# A minibinder against a MoaD/ThiS family protein

Target, a MoaD/ThiS family protein from Actinomycetota: MAAQMKTGEGLVRVEFFGPFREFGHRVDLTVPSEVSFEELVSLLEERVGPGFADRAARRNTTFILDSRIVPPQALGEVRVCPGDRAAFALLVGGG

Starting binder, 83 residues: SEEEEDRRLIRVLRRVARRQDRSQRDFLRNAERKARRAGSSRERAGRLGAAAIVFRMLAEELGMEEEARELRRFLPRLQRRIQ

Predicted complex (target, then binder):
């Protein structure tokens, strides 16, 4: 069976901005294979504590994956792979 | 032009990034690279928009009010291009 071509370090770096700073600045998650957005949120809550999933689910949350804003309606199709960088930030209406 | 606006945005992002650690500077470098390789205005706006969201919040934390204000002005324009 051919091996995955991407490196096998298995780390996903997740950074927190704005109100997400209460959970820290950054978490490096070891994942054995790609994970969904829901799986990522579960792993993060396990690592950073209760309340993370509720905060991430708020309408004003912006999820950024590999330097791309992921719209809320696309979150169910997200695949977060080893080597990716993700971020949780706040969408603020510009003025 | 759209290209001129993107150049102005990148200059603001770089000003904020100069006050950041290596991880954040690498984040911006990666976003710029992907924006250069983007096949559409929508994709390019998405790449620059992700950086703008992050760096606006970083500018606010650092008290870089002029840069934060500029990034707040860019974001609605980028969001329109993403749609």

The target site combines a hydrophobic surface (F17, I64, A89, L90), a loop running from D66 to I69, and charged residues including E15, R21 and R85. The binder meets it with helices 2 and 3. All structures and binding effects here are computed predictions, not measurements. Each candidate mutates one binder residue and is compared with the running best, initially the starting sequence.

## Helix 2 and the polar surface

Binding is evaluated for S23→R, which is predicted to hurt it. The serine hydrogen-bonds to target E15, R26 and the R85 backbone. Arginine gives up these bonds and brings positive charge near target R13 and R26, probably adding repulsion.

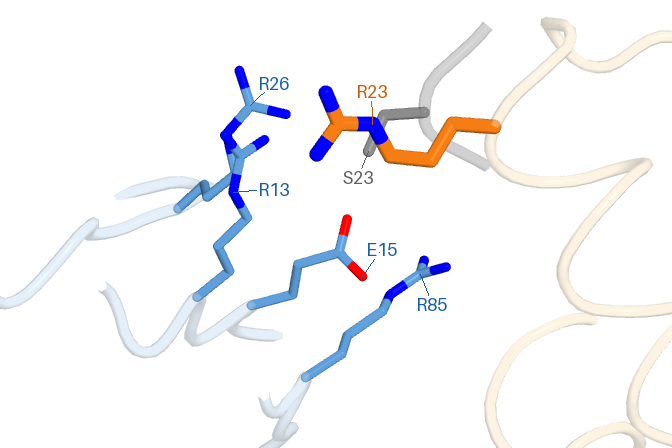
S23→R beside target R13, E15, R26 and R85, with the old side chain gray, the new one orange and target residues blue. Here and below, any dashes link polar atoms that lie close in one sampled model; only those that persist from model to model count as bonds in the text.

K34→R appears detrimental to predicted binding. Both side chains form a salt bridge with target D66, so the contacts do not explain the preference for lysine.

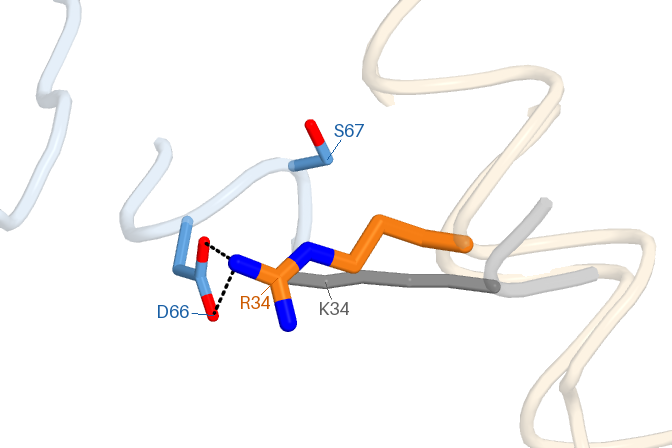
K34→R beside target D66 and S67.

Note: A31→Y is expected to weaken the complex greatly. Alanine only grazes target S67. Tyrosine rests against it, but binder A50 loses its own contact there, suggesting that the ring displaces a useful neighbor.

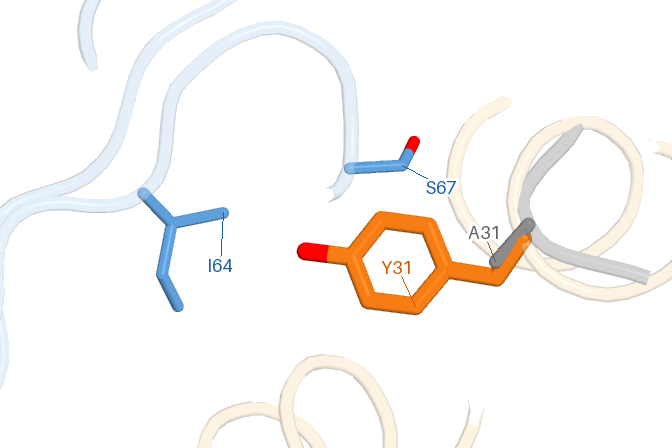
A31→Y beside target I64 and S67.

## Helix 3 near target F17 and R21

Tested for binding, E61→D is predicted to hurt badly. The salt bridge to target R21 survives, while binder S23 loses its bond to target R26 and binder R47 stops leaning on target S67. The shorter acid may pull the binder out of position to reach its partner.

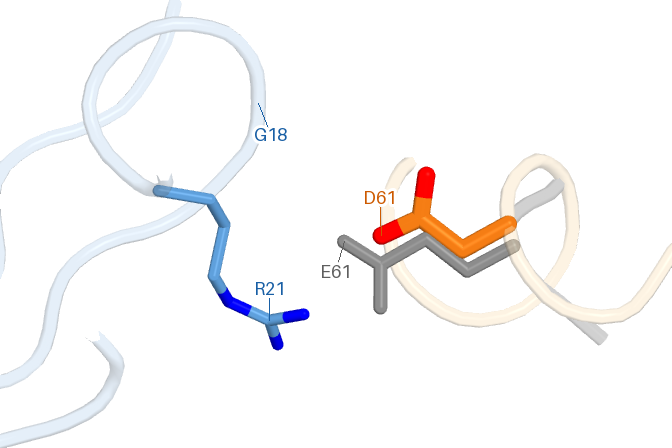
E61→D beside target G18 and R21.

M57→F appears beneficial to predicted binding. Like methionine, the ring lies against target F17, G18, A89 and L90, and its rigid, flat face may fit this patch better. Elsewhere, binder F27 gains contact with target S67 and binder R47 with target R68. Binder S23 loses its bonds to target E15 and R26, and binder Q24 leaves target F17. F57 is carried forward in the running best.

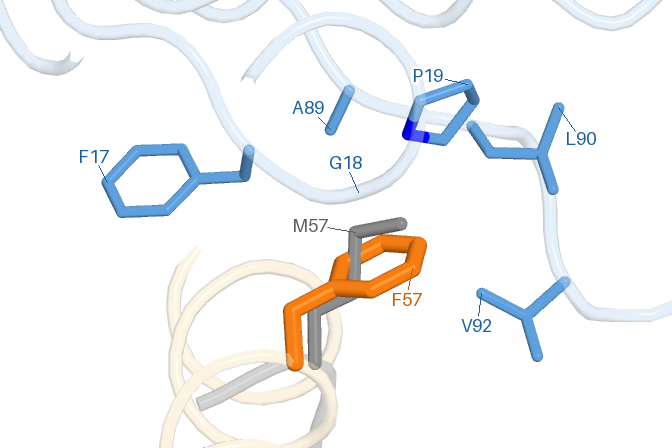
M57→F beside target F17, G18, P19, A89, L90 and V92.

## Around the target's D66–I69 loop

Note: N30→V is expected to leave the complex about as strong. The hydrogen bond to target S67 gives way to a glancing contact, so that bond seems dispensable here. The running best keeps N30.

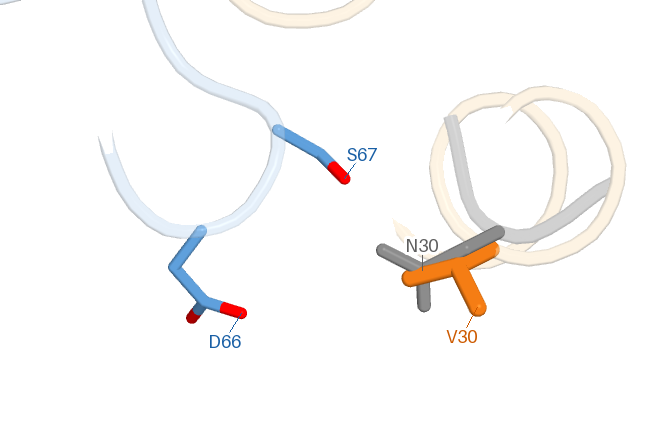
N30→V beside target D66 and S67.

Binding is evaluated for A50→R, which is predicted to hurt it severely. Alanine nestles against target I64, S67 and R68. With arginine, the binder docks differently and the side chain meets target T62, I69 and L91. The original space is probably too small for it.

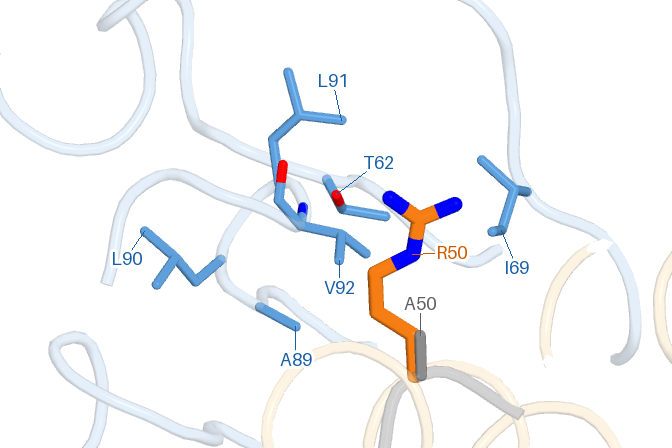
A50→R beside target T62, I69 and A89 to V92, with the old binder laid onto the new pose.

F27→D appears highly detrimental to predicted binding. The ring's contacts with target S67 and R85 are traded for a salt bridge to R85, and the new negative charge sits near target E15. Binder S23 and N30 also lose hydrogen bonds. The bridge apparently cannot make up for the lost packing and likely repulsion.

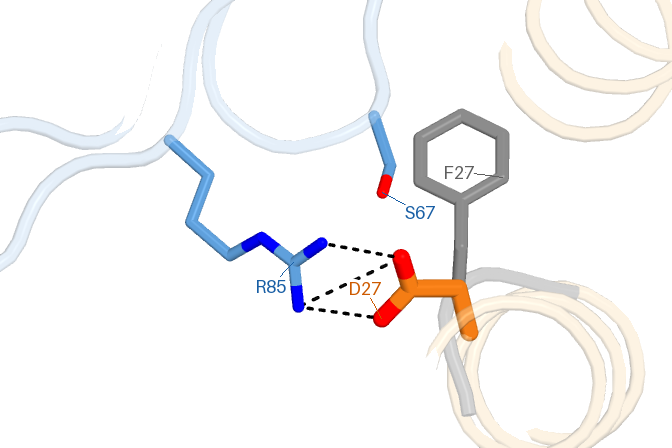
F27→D beside target S67 and R85.

Note: A31→Y, now alongside F57, is expected to weaken the complex greatly. Tyrosine again presses on target S67. This time binder F27 loses that contact and binder S23 loses a bond to target R85. In both backgrounds, then, the added bulk seems to disturb other contacts.

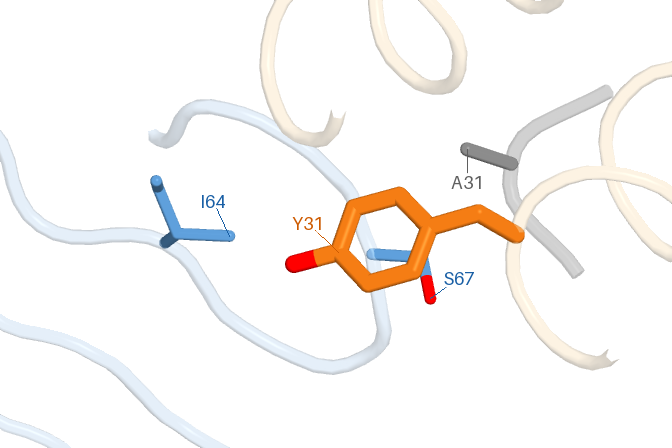
A31→Y beside target I64 and S67.

Tested for binding, A50→Q is predicted to do severe harm. Glutamine touches and hydrogen-bonds to target T62, but the binder has shifted and the alanine's contacts with target I64, S67 and R68 are gone. As with arginine, lack of room is a likely cause.

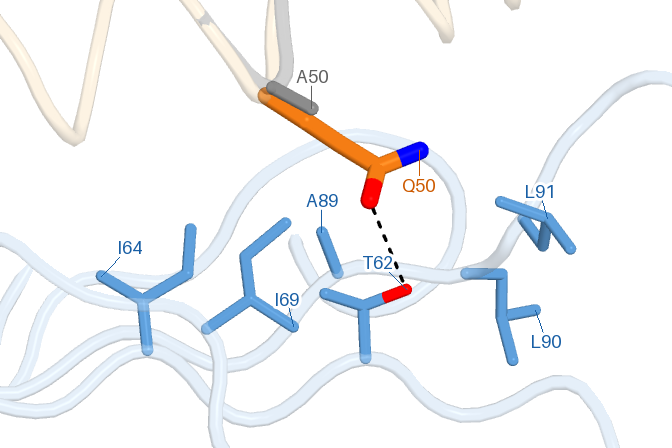
A50→Q beside target T62, I64, I69 and A89 to L91, with the old binder laid onto the new pose.

R47→Y appears highly detrimental to predicted binding. Arginine hydrogen-bonds to the backbone of target D66 and S67 and lies against target R68, despite their shared charge. Tyrosine ends up at target V92 in another binding arrangement, perhaps because the loop cannot accommodate a stiff ring.

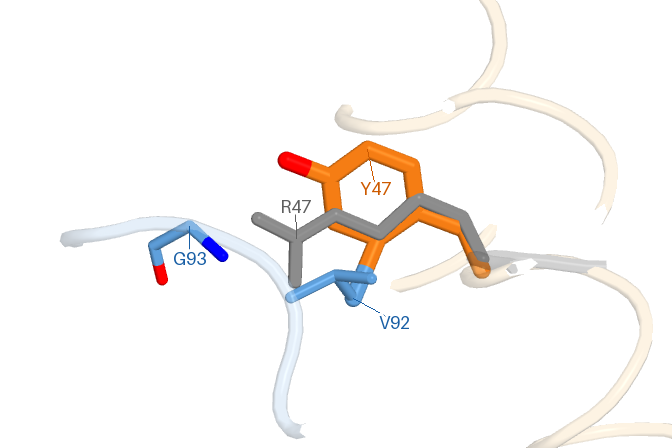
R47→Y beside target V92 and G93, with the old binder laid onto the new pose.

Note: R47→S is expected to strengthen the complex. Serine forfeits the backbone bonds and only brushes target S67 and R68, but it removes the positive charge beside R68. Binder F27 now reaches target I64 and makes a backbone hydrogen bond with S67, and binder N30 bonds to target D66, although binder I53 leaves I64. A small, neutral residue may let helix 2 settle against the loop. S47 joins F57 in the running best.

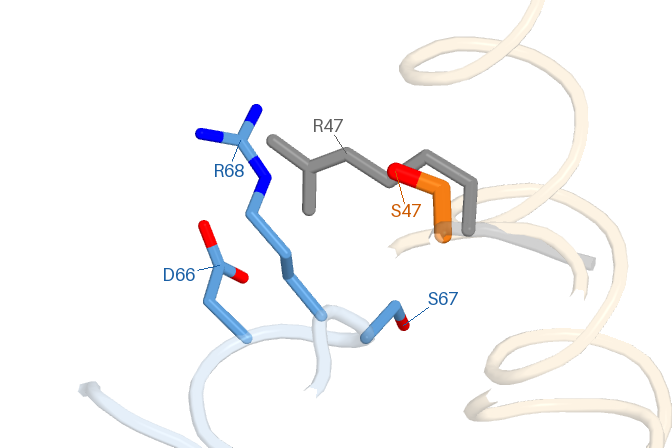
R47→S beside target D66, S67 and R68.

Binding is evaluated for G49→W, which is predicted to hurt it severely. Glycine makes marginal contact with target I69. With tryptophan, no reliable placement of the binder emerges. Crowding is plausible, but there are no dependable contacts to confirm it.

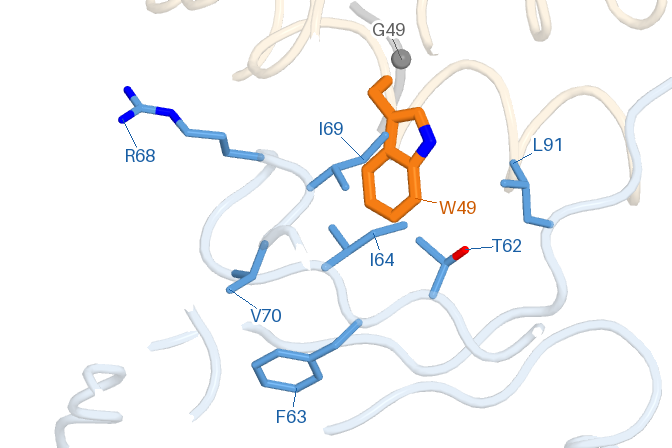
G49→W beside target T62 to I64, R68 to V70 and L91, with the variant laid onto the earlier design's pose.

## From the loop to the rim at target P71 and Q73

R42→E appears inconsequential for predicted binding. Arginine only skims target P71 and Q73, and glutamate makes no consistent contact, which suggests that charge matters little here. R42 stays.

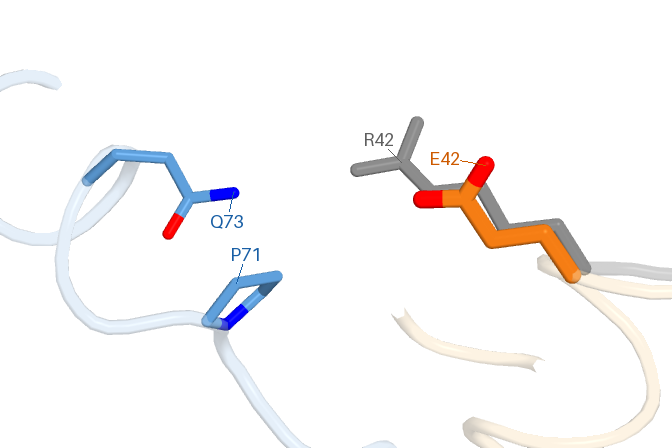
R42→E beside target P71 and Q73.

Note: S47→Q is expected to weaken the complex greatly. Glutamine touches target S67 and R68 as lightly as serine does, yet binder F27 loses its backbone bond with S67, and binder N30 and K34 lose packing against target S67 and D66. Neutrality alone is not enough, so serine's small size probably matters too.

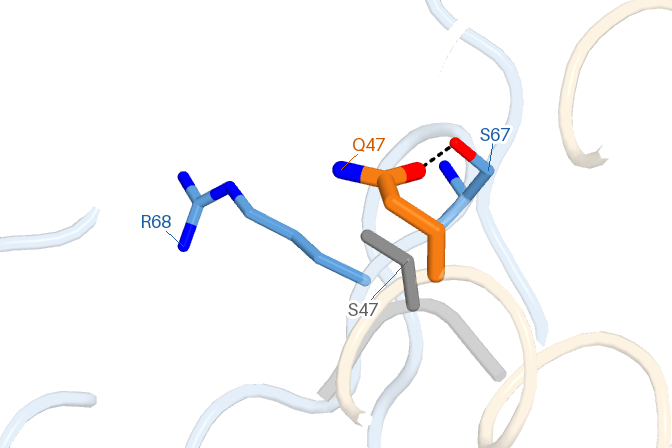
S47→Q beside target S67 and R68.

Tested for binding, R42→Q is predicted neither to help nor to hurt. The faint contacts with target P71 and Q73 fade, as they do with glutamate, consistent with a peripheral position. The running best is unchanged.

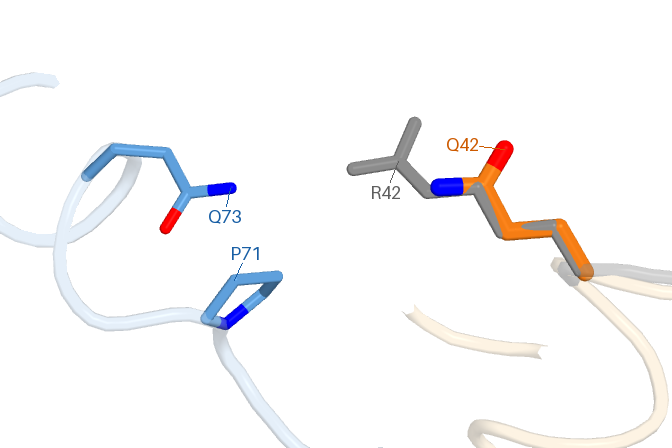
R42→Q beside target P71 and Q73.

A50→V appears highly detrimental to predicted binding. The binder moves, leaving valine against target I69 instead of I64, S67 and R68. Charged, polar and hydrophobic replacements all dislodge it, pointing to size as the limit.

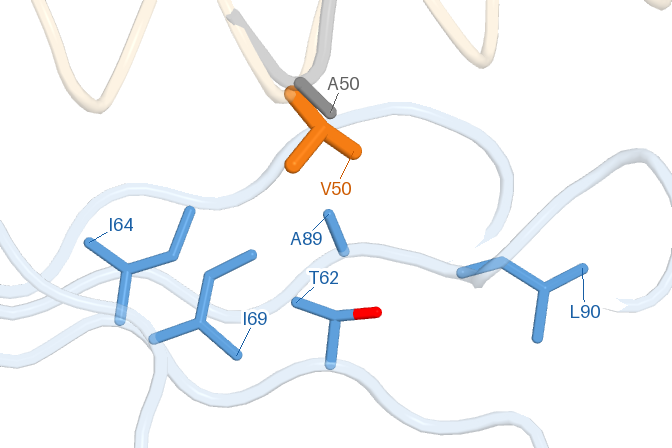
A50→V beside target T62, I64, I69, A89 and L90, with the old binder laid onto the new pose.

Note: F27→L is expected to weaken the complex greatly. Phenylalanine spans target I64, S67 and R85, whereas leucine finds no stable contact and the binder reorients. Together with the aspartate result, this suggests that the ring's shape matters beyond hydrophobicity alone.

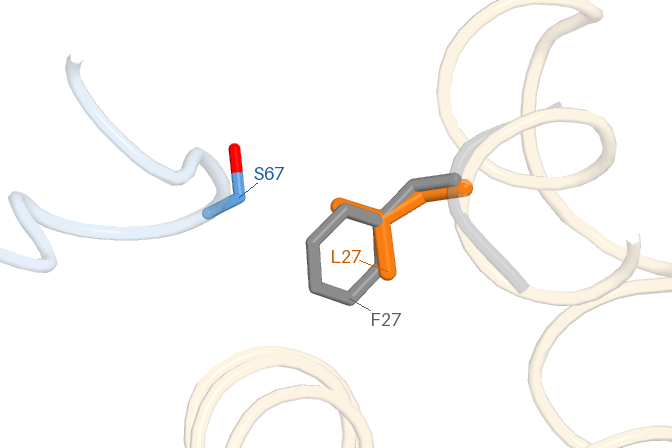
F27→L beside target S67, with the old binder laid onto the new pose.

## The complete interface

The best design carries M57→F and R47→S. It is predicted to bind far better than the start, with a confidently modelled interface.

Final binder: SEEEEDRRLIRVLRRVARRQDRSQRDFLRNAERKARRAGSSRERAGSLGAAAIVFRFLAEELGMEEEARELRRFLPRLQRRIQ

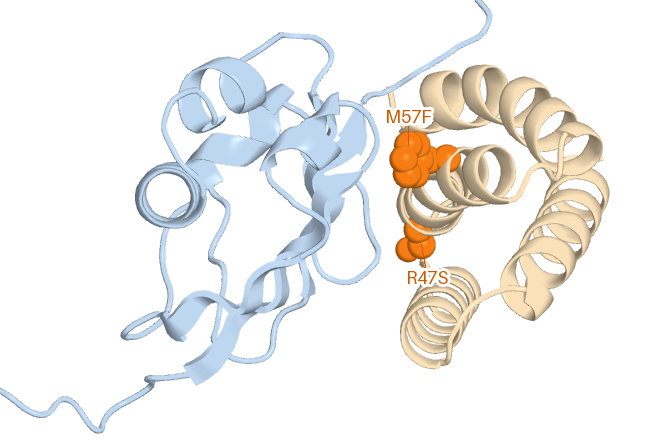
The whole final complex, with the target pale blue, the binder pale orange and side chains that differ from the start as orange spheres.

The predictions favor aromatic rings at binder positions 27 and 57. F27 covers target I64, S67 and R85, while F57 ends up against target F17, G18 and R21, with binder V54 and L58 also contacting F17.

Near the target's D66–I69 loop, they favor small binder residues: A31, S47, G49 and A50. In this arrangement, binder G46 forms a backbone-to-backbone hydrogen bond with target I69.

Among the polar contacts, they favor binder S23 near target R85, K34 opposite target D66, and E61 opposite target R21. Even charge-preserving swaps at 34 and 61 are unfavorable, while positions 30 and 42 tolerate the mutations tried. The features to avoid are bulk against the loop, loss of the F27 ring, and like charges near target R13, E15, R26 or R68.